# A nanobody against a clostridial phage tail terminator

A single phenylalanine lies among the strands that form this site on the target, a phage tail terminator family protein from *Clostridium*. Its ring shares the surface with aliphatic, amide and acidic side chains.

Target sequence: MVAYNDIRNAFKTIITENYNGIPIYDESIQQGFKAPAFFMQLIPINGERENKNSKSRLMMMDVQYFPKDNSTDDAFDVVDGLENLFRDSIDVNGRSLKLEYTQYQTEYDGTGIVLHFNIFINYFELIREEPTGETASEVIVKGV

Starting nanobody: EVQLVESGGGLVQAGGSLRLSCVASGIISNNNAMAWYRQPPGNERDWVATIVWELTLYADSVKGRFTVSRDNAKNTLYLQMNSLEPEDTATYYCWDYKRKIWGQGTLVTVSS

The two are predicted to dock like this:
């Protein structure tokens, strides 16, 4: 089973490796950061679907980027980069999760331009015989 | 501080329709995932529908009968409920995933 925190960390790792030197914060970070910066929030956007053989959930990773010097050119370069990084799937602890599609929007947040880059993730797991135990992951996504 | 205020609840006969509104006191945009939940009497709050961008998602129990929509210019989320059944009786809440805030709810009662 893949925990929500494992998913968030996989995105963080990929972004860090490709945007070295730019800090990445989660939703709990207070104000007082300096651009450029990333923020991330993973949101399970529907109820978990389960049938006899499987369970699934659609999740949205909201990657926010505050561009250097309020540059729209910088923001669009990041759009291109993120679309290239998050095209089809993401590897999380040896499992490949399907990325359904992406959407983005720029907006003004009172101090400058913010890029919102949303990545939609289809989580799917086959239900198999399991030992009776209470060791299930309790990683909680902060988006709820 | 942003607040969410639901309205449009009331008493309706089975088979009838209602439209719920949820007005936000702050700006909402396409990347704000917004949802409707409902709490039947004596039960837990259940997910009903979600909207983010052009994507709409529905619980199986309401699919085909309920439609979620929004008007960002009015900072308002809507739930159109058609073909209402007594099992739809609940207090309906809107939820803003980004801000992690609930509305106070609006009661819908569906009579036989």
């Amino acid at each position: 089973m893949v925990a929500y925190n494992d998913i968030r960390n996989a995105f963080k790792t990929i972004i860090t490796e490709n945007y070295n030197g730019i800090p990445i914060y989660d939703e709990s970070i207070q104000q007082g950061f300096k651009a450029p910066a990333f923020f991330m929030q993973l949101i399970p956007i529907n109820g978990e679907r389960e049938n006899k053989n499987s369970k699934s959930r659609l999740m949205m990773m909201d990657v926010q980027y505050f561009p250097k010097d309020n540059s729209t050119d910088d923001a669009f370069d990041v759009v291109d980069g993120l679309e290239n990084l998050f095209r089809d799937s993401i590897d999380v602890n040896g499992r490949s999760l399907k990325l359904e599609y992406t959407q983005y929007q720029t907006e003004y947040d009172g101090t400058g331009i913010v890029l919102h880059f949303n990545i939609f993730i289809n989580y799917f797991e086959l239900i198999r015989e399991e030992p009776t135990g209470e060791t299930a992951s309790e990683v909680i996504v902060k988006g709820v | 501080e942003v607040q969410l205020v639901e309205s449009g609840g009331g008493l309706v006969q089975a088979g009838g329709s209602l439209r719920l509104s949820c007005v936000a006191s702050g700006i909402i945009s396409n990347n704000n995932a917004m949802a409707w939940y409902r709490q039947p009497p004596g039960n837990e709050r259940d997910w009903v529908a979600t909207i983010v961008w052009e994507l709409t998602l529905y619980a199986d129990s309401v699919k085909g009968r309920f439609t979620v929509s929004r008007d960002n210019a009015k900072n308002t989320l809507y739930l159109q409920m058609n073909s209402l059944e007594p099992e739809d009786t609940a207090t309906y809440y809107c939820w803003d995933y980004k801000r992690k805030i609930w509305g106070q709810g609006t009661l819908v009662t569906v009579s036989s």

Binding verdicts come from scoring predicted interfaces, so structures and outcomes alike are computed, not measured. Numbering is sequential along each chain, without an antibody scheme. In each step, a script makes swaps in the parent, the best binder so far.

Initially, the binder's CDR2 covers target F120 and its neighbours I45, L58 and M60. CDR1 reaches target E107 and H116, CDR3 rests on target I43, and framework W47 lies against target N46 and G47.

## CDR3 and the far end of CDR2

The first step swaps Y to F at position 97 and K to R at position 98. Y97 rests on target I43, while K98 only grazes target Q41, E107 and H116. Think of this pair as a predicted upgrade to binding; it becomes the parent. F97 stays on I43 and adds a backbone hydrogen bond to Q41. R98 forms a salt bridge with target D62 and a hydrogen bond to H116, and binder N31 gains hydrogen bonds to target Q105 and E107. Arginine's broad guanidinium group may link these polar partners better than lysine can, although neither swap is tested alone.

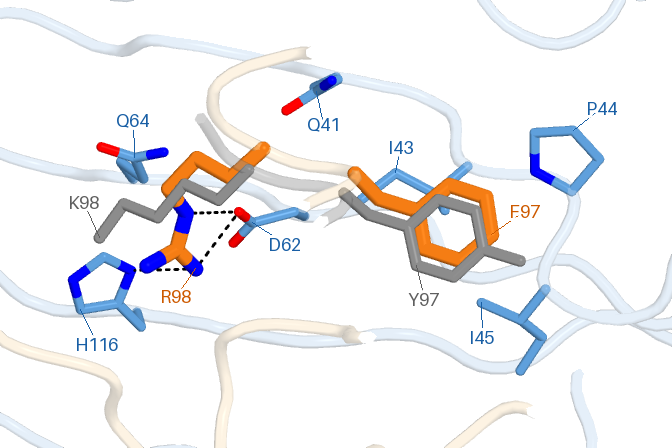
Y to F at position 97 and K to R at position 98, with old side chains gray, new ones orange, and target residues including Q41, I43, D62 and H116 blue. In every panel, a dashed line is a polar contact in that particular model; a bond that most other predictions lack is treated as absent in the text.

The second step swaps L to Y at position 57 and A to K at position 59. L57 sits against target I45, N46 and L58; A59 brushes target E48. Probably, by the prediction, this leaves the binder holding less tightly, so the parent stays. Y57 loses N46 and K59 finds no lasting partner. A rigid ring may fit less well than leucine, despite new contacts from binder L55 to target Y101 and binder R98 to target E107.

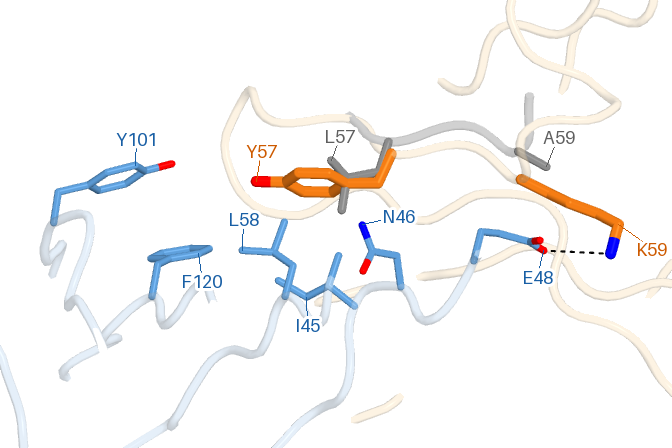
L to Y at position 57 and A to K at position 59, with target I45, N46, E48 and L58.

## CDR1 and CDR2 across the strands

Next come S to E at position 29 and A to G at position 33. S29 hydrogen-bonds to target E107, and A33 lightly meets target I45 and M60. Predicted affinity is far below the parent's, and the variant is dropped. It cannot be placed reliably on the target. Glutamate may repel E107, while glycine may loosen the loop.

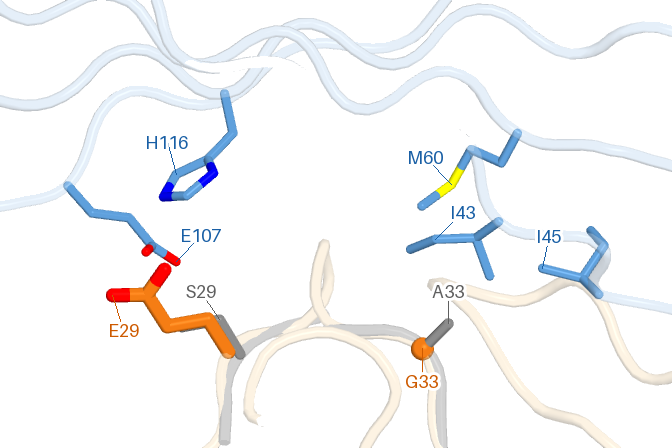
S to E at position 29 and A to G at position 33, overlaid on the parent's pose, with target I45, M60 and E107.

The fourth step swaps W to Q at position 53 and L to V at position 55. W53 spreads over target Q103, Y104, Q105 and F120 and hydrogen-bonds to target N118; binder L55 also touches F120. This variant loses much of its predicted affinity and is set aside. No dependable binding arrangement emerges, perhaps because both swaps remove hydrophobic surface from around F120.

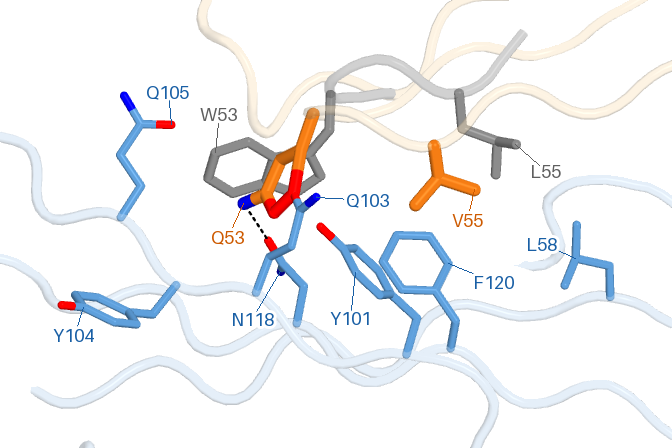
W to Q at position 53 and L to V at position 55, with target Q103, N118 and F120.

Back in CDR1, the swaps are N to Q at position 31 and A to R at position 33. N31 hydrogen-bonds to target Q105 and E107 and leans on target H116, while A33 skims target I45 and M60. Think of these as a large predicted downgrade, which is not kept. The pose is uncertain. Glutamine may overshoot asparagine's partners, and arginine would bring bulk and charge to a nonpolar patch.

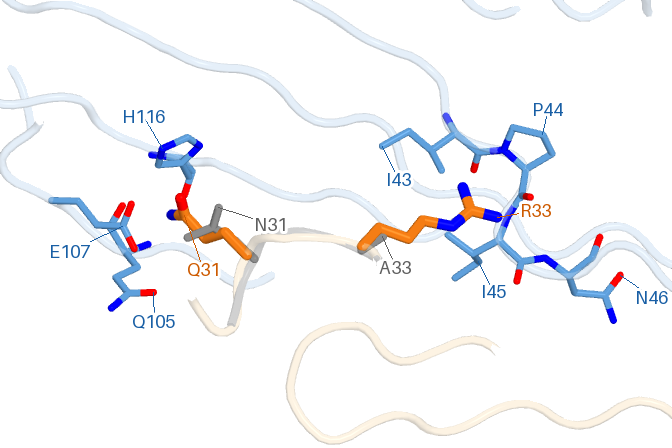
N to Q at position 31 and A to R at position 33, overlaid on the parent's pose, with target I45, Q105 and E107.

The sixth step swaps L to F at position 57 and Y to R at position 58. L57 contacts target I45, N46 and L58, whereas binder Y58 scarcely reaches target E48. The binder is expected to hold far less tightly, and the parent stands. F57 trades N46 for target F120, R58 has no stable contact, and the binder shifts, breaking its N31 bonds to target Q105 and E107. Accommodating the ring may pull CDR1 out of register, though the arginine could also contribute.

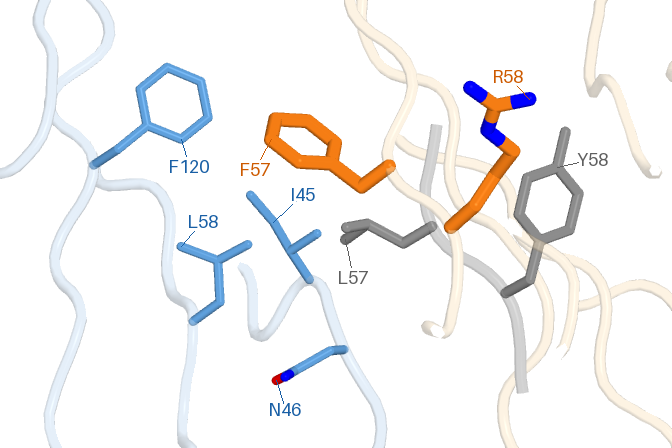
L to F at position 57 and Y to R at position 58, with target I45, N46, L58 and F120.

## Around target I43, I45 and F120

In CDR3, the next swaps are F to N at position 97 and R to K at position 98. F97 engages target I43 and Q41; R98 engages target D62 and H116. Computed affinity is far lower than the parent's, so neither is retained. The model finds no convincing placement. Because the starting design docks with K98, loss of the ring on I43 is a plausible cause, perhaps compounded by weaker pairing with D62.

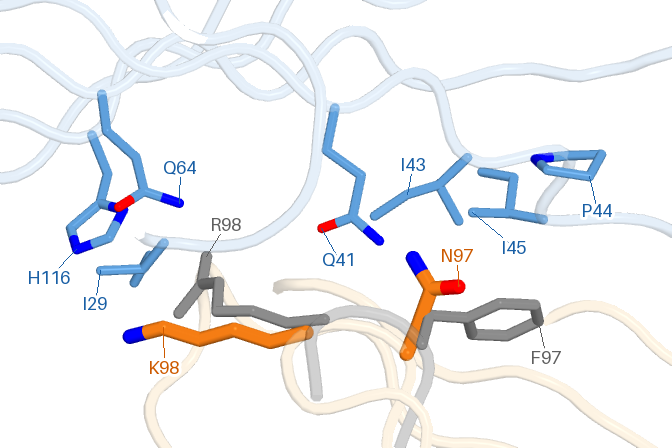
F to N at position 97 and R to K at position 98, overlaid on the parent's pose, with target Q41, I43 and H116.

The eighth step swaps W to T at position 53 and L to V at position 57. W53 covers target Q103 to Q105 and F120, and L57 covers target I45, N46 and L58. The variant suffers a large predicted loss of affinity and is discarded. Its position on the target is unresolved. Both short, beta-branched replacements may fail to reach the surfaces their predecessors cover.

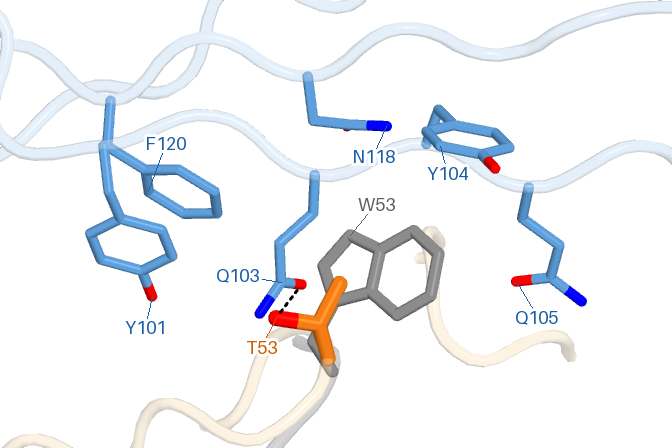
W to T at position 53, with target Q103, Y104, Q105 and F120.

Then come V to T at position 52 and A to L at position 59. V52 nestles against target M60 and F120, and A59 has only a glancing contact with target E48. Think of this as a steep downgrade in modelled binding, leaving the parent unchanged. No trustworthy pose results. Threonine resembles valine in shape but would bury a hydroxyl against nonpolar partners; the leucine's share is unknown.

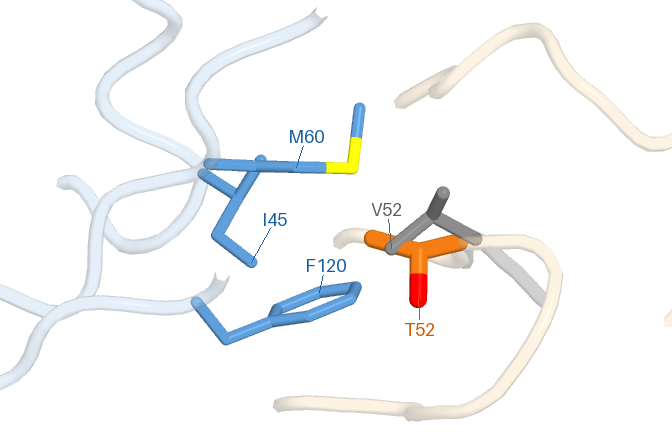
V to T at position 52, overlaid on the parent's pose, with target I45, M60 and F120.

The tenth step swaps T to V at position 50 and V to Q at position 52. T50 touches target I45 and hydrogen-bonds to its backbone, beside V52 on target M60 and F120. Probably, as modelled, the binder holds much less tightly, and the pair is dropped. Docking is inconclusive. Valine lacks the hydroxyl for that hydrogen bond, and glutamine may be too long and polar for the patch.

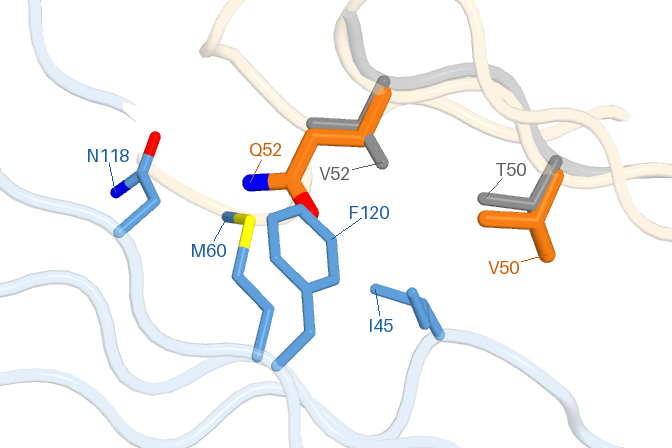
T to V at position 50 and V to Q at position 52, overlaid on the parent's pose, with target I45, M60 and F120.

The next step swaps T to I at position 50 and F to Y at position 97. T50 bonds to the backbone of target I45, and F97 lies on target I43. Expected affinity falls far below that of the parent, which remains. The complex cannot be modelled with confidence. Since the starting design accommodates Y97, suspicion falls more on the bulkier, hydroxyl-free isoleucine, although its effect is not isolated.

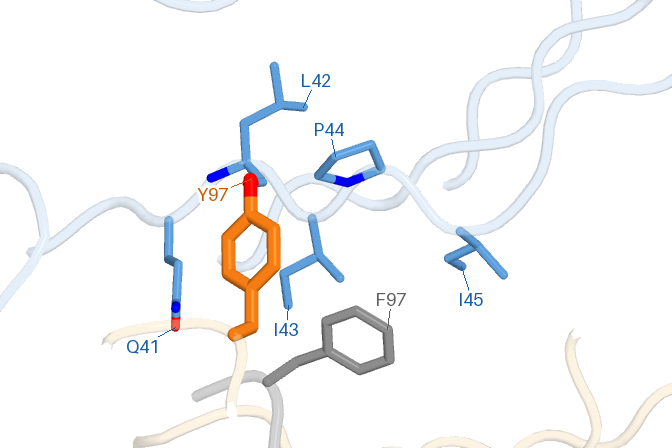
F to Y at position 97, with target Q41, I43 and I45.

## The polar patch at target D62, E107 and H116

The twelfth step swaps N to Q at position 31 and A to L at position 33. N31 engages target Q105, E107 and H116; A33 just reaches target I45 and M60. The variant loses predicted affinity heavily and is not kept. L33 settles on target I43 and M60, but the pose moves, Q31 has no steady partner, and binder S29 loses E107. The added bulk may lever CDR1 away from its polar contacts.

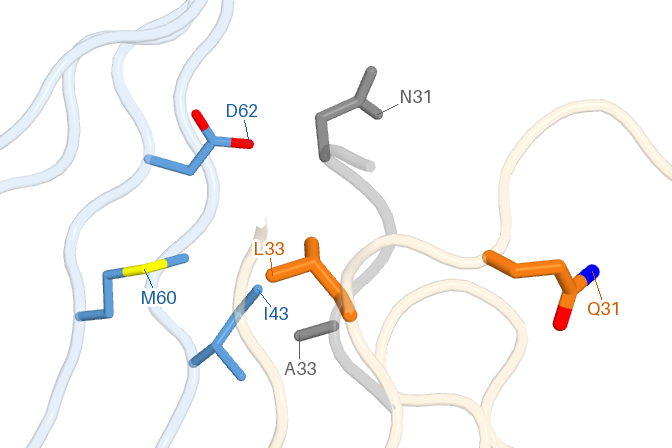
N to Q at position 31 and A to L at position 33, with the parent overlaid on the new pose beside target I43, M60 and D62.

Next are S to K at position 29 and V to I at position 52. S29 bonds to target E107, and V52 fits against target M60 and F120. Think of the pair as a major predicted downgrade; the parent stays. There is no reliable pose to explain it. Lysine could complement E107 in charge yet be too long, and isoleucine may crowd a close fit.

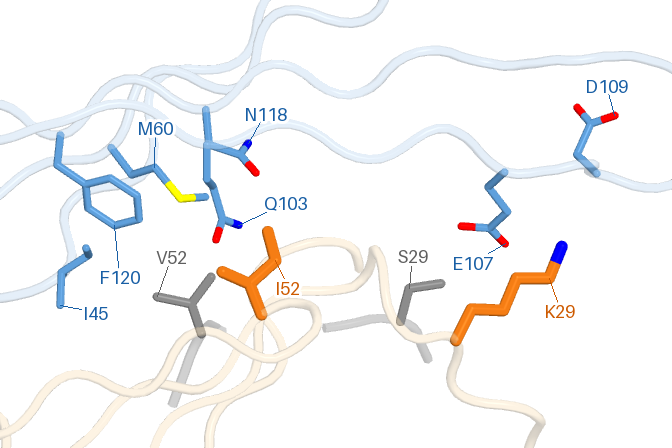
S to K at position 29 and V to I at position 52, with target M60, E107 and F120.

The fourteenth step swaps N to L at position 31 and R to Y at position 98. N31 bonds to target Q105 and E107, and R98 to target D62 and H116. The binder is predicted to hold less tightly, so both swaps are dropped. Y98 lies on target Q41, I43 and D62, with a hydrogen bond replacing the salt bridge. L31 makes no persistent contact, and the binder shifts, separating its S29 from E107. Extra packing apparently fails to repay the lost polar bonds.

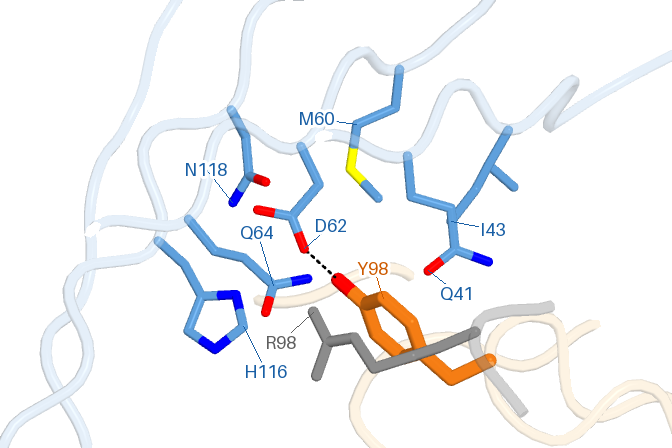
R to Y at position 98, with target Q41, I43, D62 and H116.

## CDR2 with its neighbouring loops

The next swaps are W to Q at position 53 and R to K at position 98. W53 spans target Q103 to Q105, N118 and F120, while R98 pairs with target D62. Modelled affinity is far lower than the parent's, and the variant is set aside. No clear pose emerges. Preserving hydrogen-bonding ability and charge seems insufficient without the ring and the guanidinium group.

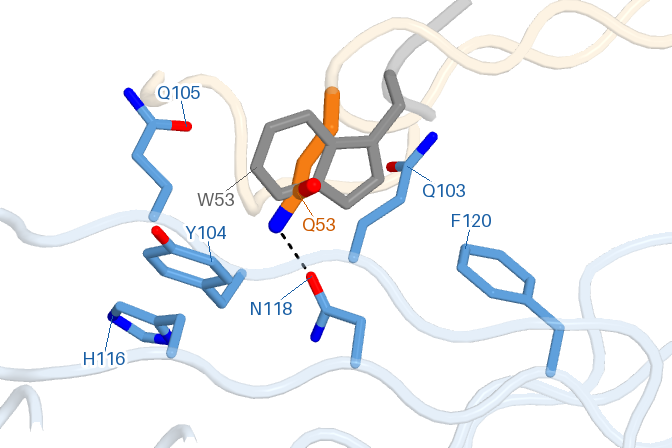
W to Q at position 53, with target Q103, Q105, N118 and F120.

The sixteenth step swaps N to R at position 31 and L to Y at position 57. N31 meets target Q105, E107 and H116; L57 meets target I45, N46 and L58. This variant sheds much of its computed affinity and is discarded. R31 keeps only H116, and Y57 exchanges N46 for target F120. In the shifted pose, binder V52 leaves F120 and binder W53 leaves target Q103 and Y104, suggesting that the larger residues displace their neighbours.

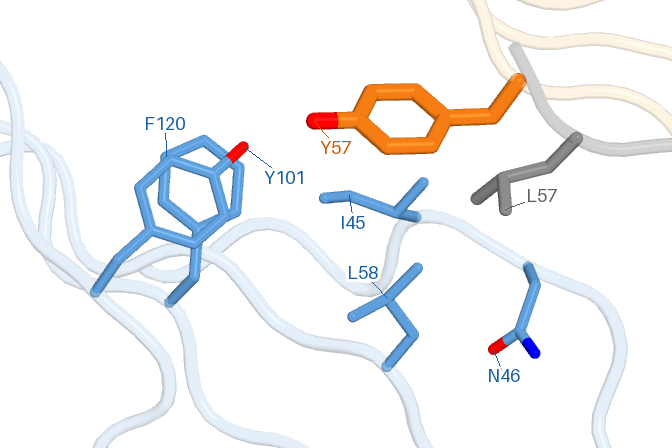
L to Y at position 57, with target I45, N46, L58 and F120.

Then come L to M at position 57 and R to H at position 98. L57 rests on target I45, N46 and L58, and R98 links target D62 and H116. Think of this as a predicted downgrade, which is not carried forward. M57 preserves leucine's contacts. H98 touches target I43 and hydrogen-bonds to D62 without a salt bridge, while binder N31 loses target Q105 and E107. These changes point toward the shorter, mostly neutral histidine, without clearing methionine.

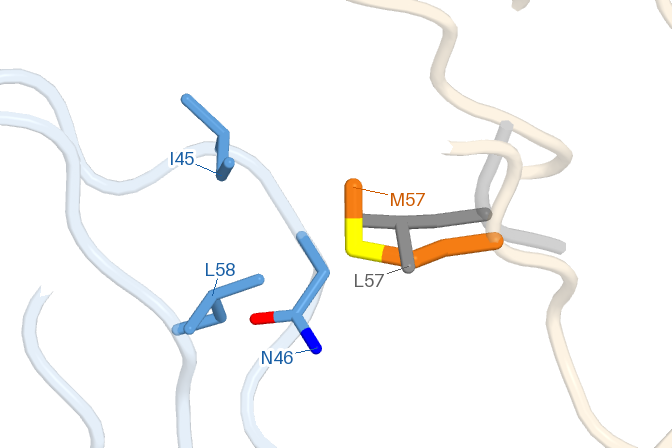
L to M at position 57, with target I45, N46 and L58.

The eighteenth step swaps W to Y at position 53 and K to R at position 100. W53 covers target Q103, Y104, Q105 and F120 and bonds to target N118; K100 forms a salt bridge with target E27. Probably, by the prediction, the binder now holds more tightly, and both swaps are kept. Y53 gives up Y104 and Q105, retains Q103 and F120, and now lies against N118 as well as bonding to it. R100 maintains the bridge. Tyrosine may fit more compactly, or arginine may pair better with E27; the contacts do not settle which matters.

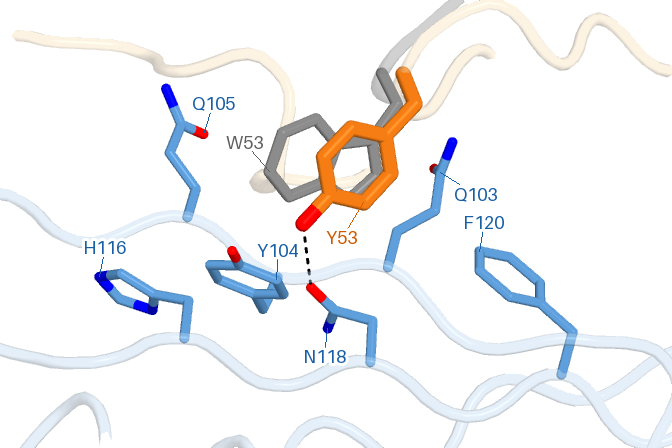
W to Y at position 53, with target Q103, N118 and F120.

## The whole interface

The best design overall carries F97 and R98 from the first step and Y53 and R100 from the eighteenth. Its modelled interface is confident, and it is predicted to bind better than the starting nanobody.

Final sequence: EVQLVESGGGLVQAGGSLRLSCVASGIISNNNAMAWYRQPPGNERDWVATIVYELTLYADSVKGRFTVSRDNAKNTLYLQMNSLEPEDTATYYCWDFRRRIWGQGTLVTVSS

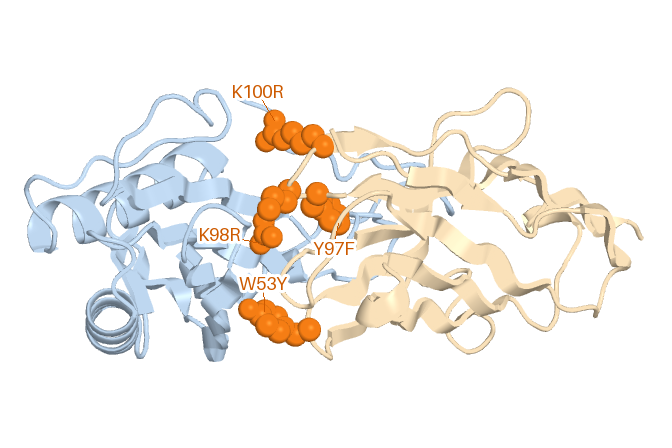
The final complex, with the target pale blue, the binder pale orange, and side chains that differ from the start as orange spheres.

Because every swap has a companion, preferences at single positions remain inferences. In CDR2, the predictions favor a close fit over target I45, L58, M60 and F120. That means threonine at binder position 50 to bond with the I45 backbone, compact valine at 52, and leucines at 55 and 57, with framework W47 alongside. Binder position 53 appears to need an aromatic ring that can also hydrogen-bond to target N118.

In CDR1, they favor short polar residues, S29 and N31, facing target Q105, E107 and H116, with alanine at 33. In CDR3, they favor phenylalanine at 97 over target I43, and arginines at 98 and 100 opposite target D62 and E27.

The predictions argue against losing the binder's rings at 53 and 97 or its hydroxyl at 50, enlarging 29, 31 or 33, adding polarity or bulk at 52, and placing a ring at 57. Above all, they disfavor extra packing that moves the binder off its existing polar contacts.